A phenylalanine on a helix, flanked by charged side chains, marked this site on the FAD assembly factor SdhE from Alphaproteobacteria.

The target sequence, possibly one domain of the protein, was: MDVRRKKLLFQSEHCGIRENDFLLGRFAERRLSSLSDEQLDRYELLLKESDNDIYNWVTGRVPVPERHDHDVMAALISFAKEF

The starting design, an 87-residue minibinder, was: SVLEELLEALRNGRELEARHIILRDVLRRDPSGGSREFEREIREAARRGEMSEEEAERFLRFIREIREWLERKEREEREAARRAAAQ

Here is the predicted structure of the unmutated complex.
């Protein structure tokens, strides 16, 4: 895993609320290596949003805003549904 | 109860809400005792037919994954604190 992906993995695991550390940290662990550079750009922008907003979007409590309505968000939501 | 909220979400097909309920509950509970009680309630609900065996198995696996993740993160934090103190 390259330096960019390692940094994003660390960020995903240290979001600021434990719910996001779990959800995003596990997603990053399993999926970051397979994301394209453009998908990483989208993911990086998503990580800049507030912890509560990210959580509410991923769990379906609040509709996803159009700026994040893309393949990476869909993959994250799908990952959150996997048991 | 948390179980009643979970069953209501399932009856209405709200999968992400069901997972939210489980995640928040497990994160609130003491790992030594609280999540095991919820696990028993899930098994009982499946025995009573209030959820399918497949649903119950998936939720029990999810609870186990959250618990294992919490234990790992706690271990990592203790190790990091020890390294910082040793410097």

That phenylalanine, target F22, faced the binder's helices 2 and 4. Around it lay target R18, E19, D21 and R26, with Y55, T59, R61 and the terminal F83 farther out. All structures and binding effects here were computed, and however plausible, none was measured.

The first trial changed R to H at position 24 in helix 2, where the arginine lay against target E19. Predicted binding was essentially unchanged, and the start remained the running best. Histidine hydrogen-bonded to E19, apparently an even trade.

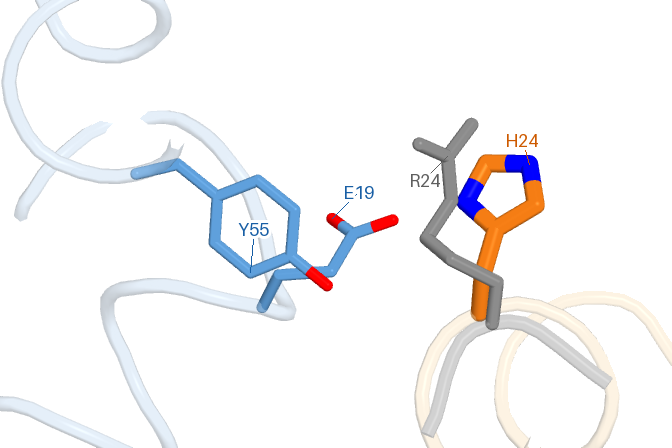
R to H at position 24 near target E19 and Y55, with the old side chain gray, the new one orange and target residues blue. In every panel, a dashed line is a polar contact in that particular model; the text follows the consensus of the predictions, so the two can differ.

Next came E to N at position 15, a helix 2 residue that only grazed target K81. The calculation had no real preference, so the glutamate stayed. Asparagine made no lasting contact, and there had probably been little to lose.

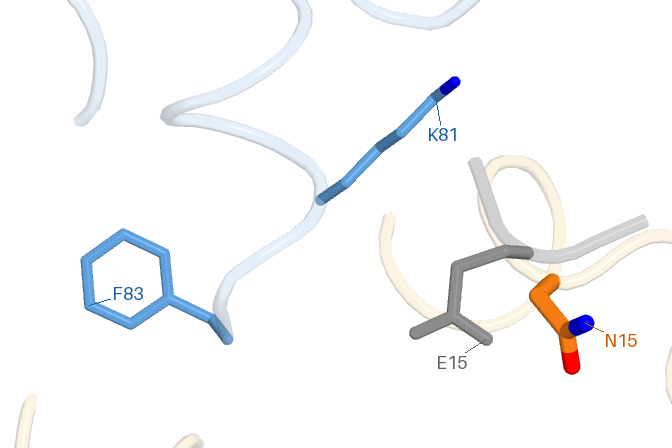
E to N at position 15, with target K81 and F83.

The third trial paired R to Q at position 19 in helix 2 with F to Y at position 62 in helix 4. The arginine had rested on target K81 and F83, the phenylalanine on target F22 and F83. The pair was predicted to improve binding and became the running best. Q19 kept only F83, while Y62 met both target rings. Removing a positive charge beside K81 may have helped, but neither mutation was tested alone.

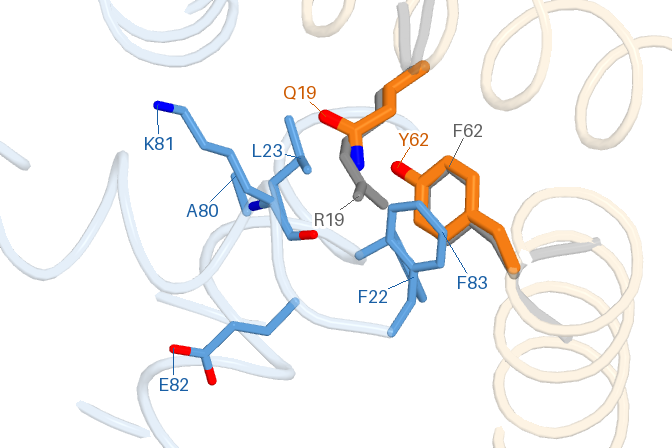
R to Q at position 19 and F to Y at position 62, with target F22, K81 and F83.

L to I at position 3 altered a helix 1 residue with no regular target contact. The calculation strongly disfavored it, and it was dropped. The variant could not be placed reliably on the target. Contacts offered no explanation, though a beta-branched side chain might have disturbed the binder's own packing.

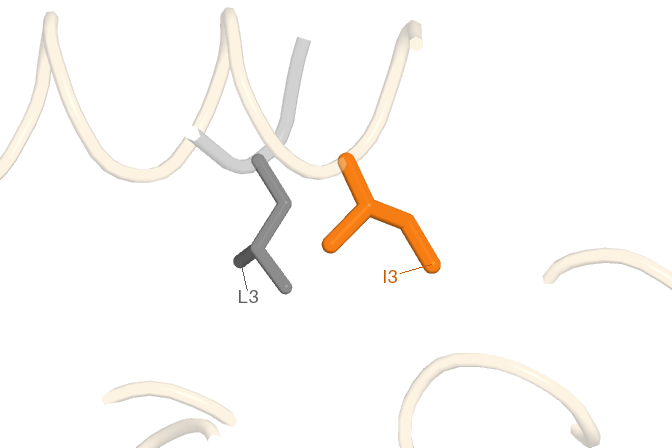
L to I at position 3, with no target residue near enough to draw.

R to K at position 24 was then combined with Y to E at position 62. In the running best, R24 formed a salt bridge with target E19, and Y62 lay against target F22 and F83. Binding was predicted to be impaired, and neither was kept. Lysine preserved the bridge and reached target Y55, but E62 lost F22. Putting a carboxylate in an aromatic patch was the likelier cost, though this was not isolated.

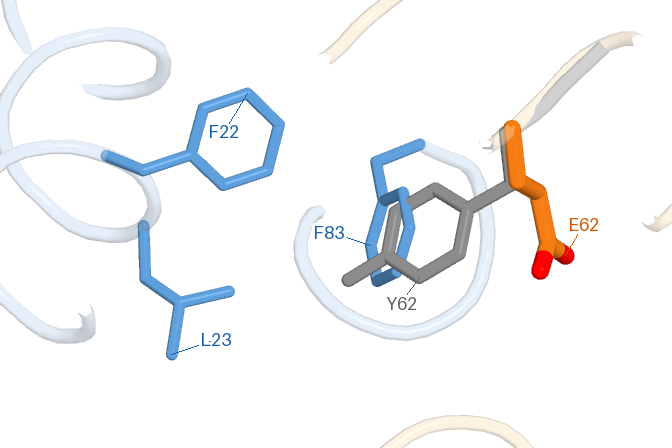
Y to E at position 62, with target F22, L23 and F83.

In helix 4, I to F at position 66 enlarged a side chain that sat on target F22. This was disfavored by the calculation and set aside. The ring still met F22, but binder L23 and L27 lost contact with target L23 and E19, respectively, while binder L16 gained contacts. The extra bulk may have shifted helix 2.

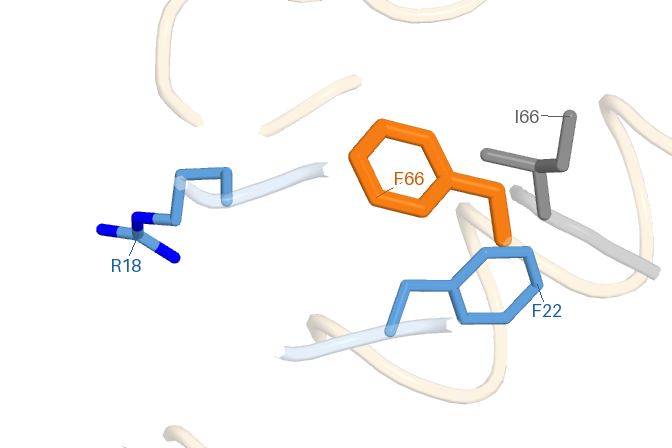
I to F at position 66, with target R18 and F22.

D to E at position 25 lengthened a helix 2 residue that had no sustained contact with the target. It was predicted to improve binding and joined the running best. E25 also stayed clear of the target, and binder E17 and H20 lost their contacts with target R61. The interface did not explain the gain; glutamate's greater helix propensity was one possibility.

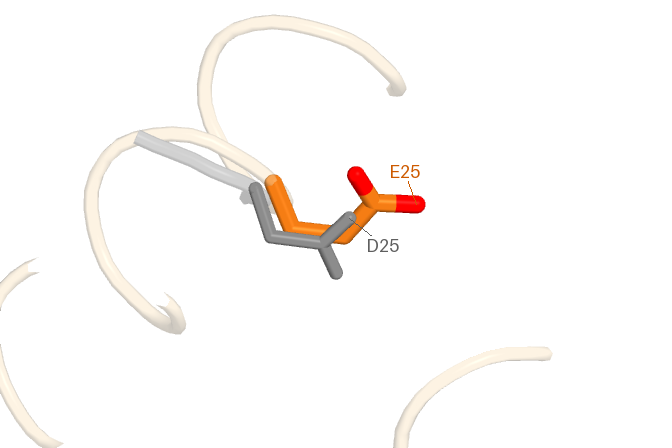
D to E at position 25, with no target residue within drawing range.

The next trial put H to L at position 20, where the helix 2 histidine now leaned on target T59. The mutation left predicted binding about level and was not adopted. Leucine touched T59 too, suggesting that this contact did not need an imidazole.

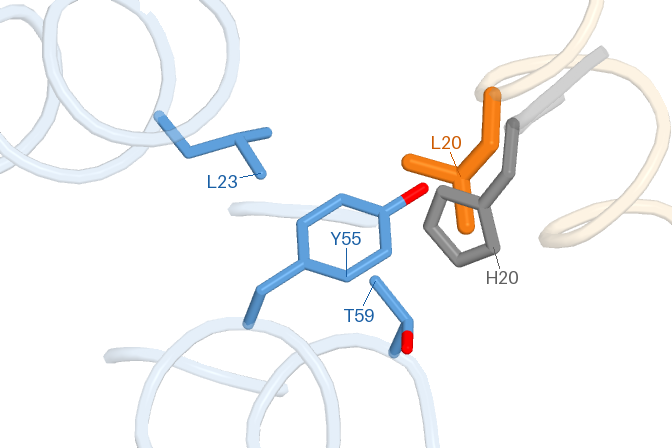
H to L at position 20, with target L23, Y55 and T59.

Two helix 4 mutations followed, L to D at position 70 and K to Y at position 73. The leucine had just brushed target R18, and the lysine formed salt bridges with target E13 and E29. Together they were predicted to impair binding severely and were discarded. D70 paired with R18, but Y73 only skimmed target E13, H14 and D21. The lost lysine bridges, or a new acid near target D21, could have outweighed the added ion pair.

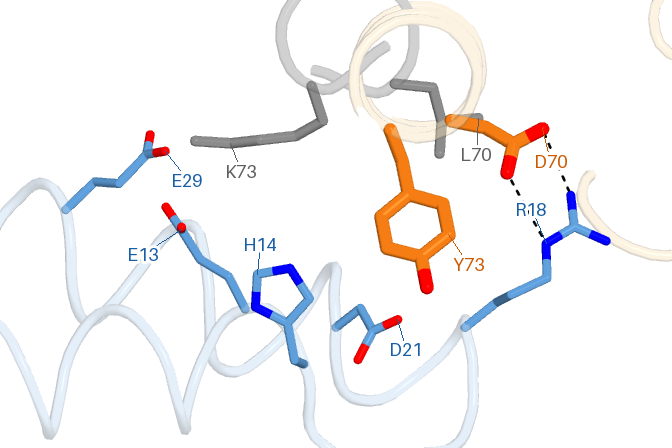
L to D at position 70 and K to Y at position 73, with target E13, H14, R18, D21 and E29.

R to L at position 24 came with W to R at position 69 in helix 4. R24 had sat near the like charge of target R61, while W69 covered target D21, F22 and G25. The calculation heavily disfavored the pair, leaving the running best in place. No dependable binding arrangement emerged. Losing the broad indole surface was a plausible cause, but its share could not be separated from that of position 24.

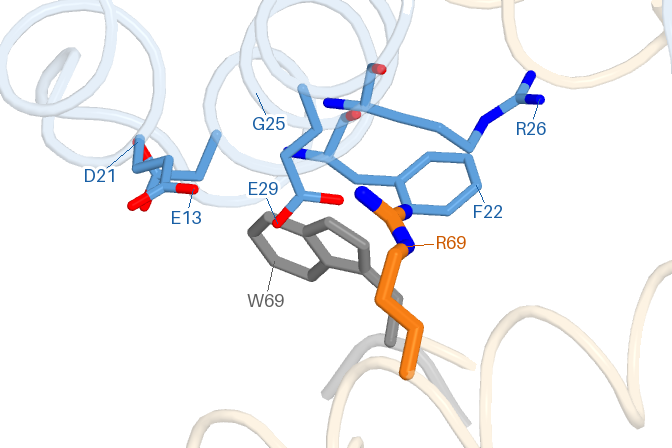
W to R at position 69, overlaid on the earlier design's pose, with target E13, D21, F22, G25, R26 and E29.

Another trial made L to F at position 70, where leucine still had only glancing contact with target R18. A large improvement in binding was predicted, and this became the running best. F70 packed against target R18, D21 and F22. Neighboring W69 gained contact with target E13 and R26 and a hydrogen bond to E29, although binder L27 lost its backbone hydrogen bond to R18. The ring probably filled space that leucine had left open and seated helix 4 more closely.

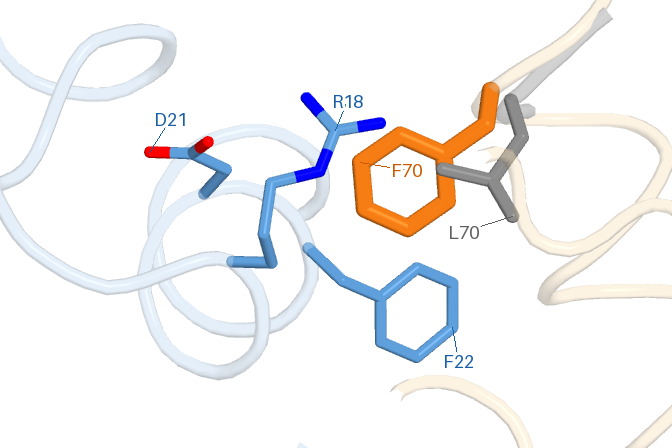
L to F at position 70, with target R18, D21 and F22.

H to L at position 20 returned alongside F to L at position 59 in helix 4. H20 touched target T59, and binder F59 had no persistent target contact. This combination was disfavored by the calculation and left behind. L20 kept T59 and L59 stayed off the target, but binder R58 lost target F83. Since L20 had been neutral on an earlier background, suspicion fell on position 59, which may have supported the binder's fold.

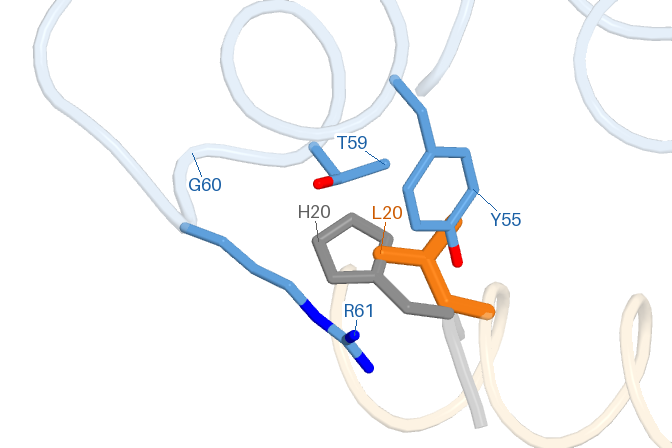
H to L at position 20, with target Y55, T59, G60 and R61.

W to F at position 69 shrank a ring that by now spanned target E13, D21, F22, G25, R26 and E29 and hydrogen-bonded to E29. It was predicted to impair binding, so tryptophan stayed. Phenylalanine kept most of the footprint but lost R26 and the hydrogen bond, and binder K73 lost its bridge to E13. Both the indole's size and its NH seemed to count.

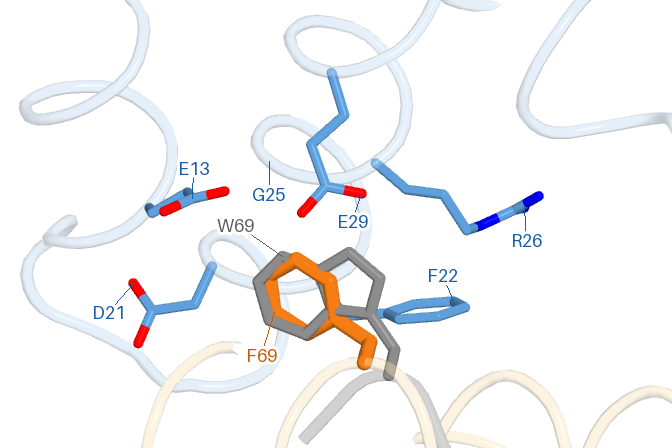
W to F at position 69, with target E13, D21, F22, G25, R26 and E29.

W to F at position 69 was also tried with I to V at position 66, trimming both the broad tryptophan contact and the isoleucine on target F22. The calculation disfavored the pair, and it was not retained. V66 still touched F22, while F69 lost target E13 and the bond to E29. The phenylalanine alone had carried a penalty, so valine's own effect remained unclear.

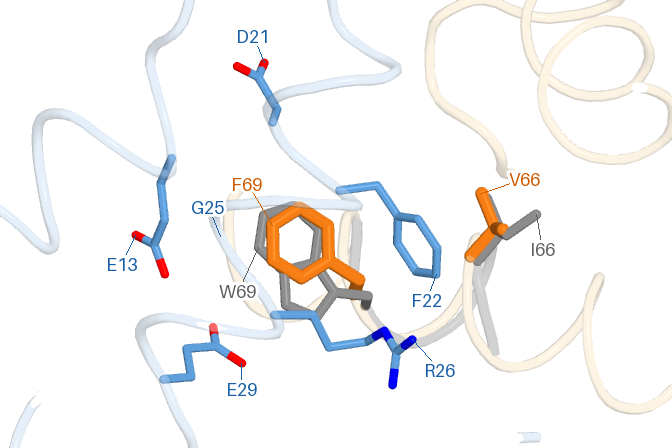
W to F at position 69 and I to V at position 66, with target E13, D21, F22, G25, R26 and E29.

I to R at position 66 gave a charge to that same neighbor of target F22. Binding was predicted to be sharply impaired, and isoleucine was kept. R66 still reached F22, but binder E65 no longer did. Like phenylalanine, arginine may have been too large here, with the added cost of partly burying a charge.

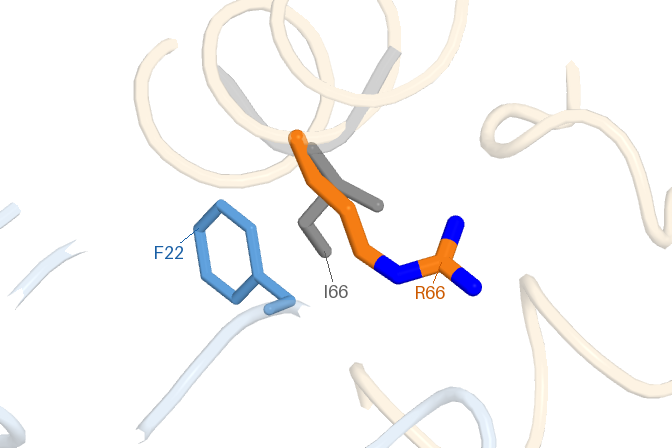
I to R at position 66, with target F22.

R to K at position 72 changed a helix 4 residue that formed a salt bridge with target E29. The calculation rated the two about equally, and the running best stood. Lysine made the same bridge, so either positive side chain appeared adequate.

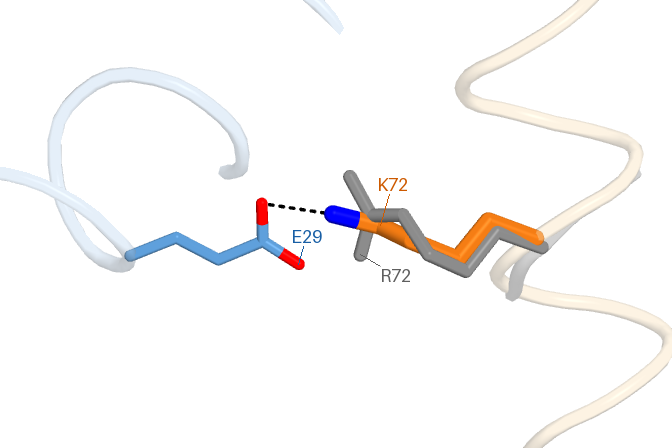
R to K at position 72, with target E29.

P to N at position 31, in a loop, was combined with F to Q at position 70. The proline had a backbone hydrogen bond to target R18, and the phenylalanine lay against target R18, D21 and F22. The pair was strongly disfavored by the calculation and dropped. N31 lost contact, Q70 scarcely reached R18, and W69 lost its bond to target E29, though binder D30 gained a bridge to R18. Loss of the ring fitted the earlier results at position 70, but the loop change may also have contributed.

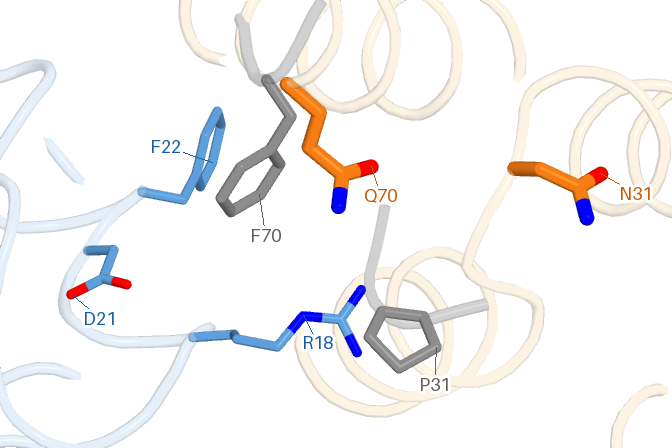
F to Q at position 70 and P to N at position 31, with target R18, D21 and F22.

The best design overall carried R to Q at position 19, D to E at position 25, F to Y at position 62 and L to F at position 70. It was predicted to bind far better than the start, with a confidently modelled interface.

Its sequence was: SVLEELLEALRNGRELEAQHIILREVLRRDPSGGSREFEREIREAARRGEMSEEEAERFLRYIREIREWFERKEREEREAARRAAAQ

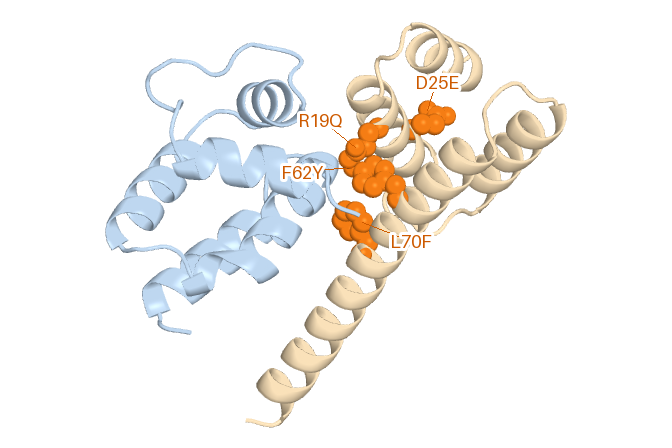
The final complex, with the target pale blue, the binder pale orange and side chains that differ from the start as orange spheres.

The predictions favored enclosing target F22 with nonpolar and aromatic side chains. On the binder, that meant phenylalanine at position 70 reaching target R18 and D21, tryptophan at 69 bonding to target E29, compact isoleucine at 66, and an aromatic at 62 between target F22 and F83. Binder L23 and L27 completed the patch, though they were never varied. Around it, the favored design placed positive residues at 72 and 73 toward target E29 and E13, E65 toward target R26, and neutral glutamine at 19 beside target F83. Positions 15, 20, 24 and 72 each tolerated a substitution. The calculation argued against a smaller ring at 69, bulky replacements at 66 and, from paired mutations only, charged or small polar residues in place of the rings at 62, 69 and 70. It also favored keeping binder L3 and E25, and probably F59, although none of them steadily touched the target.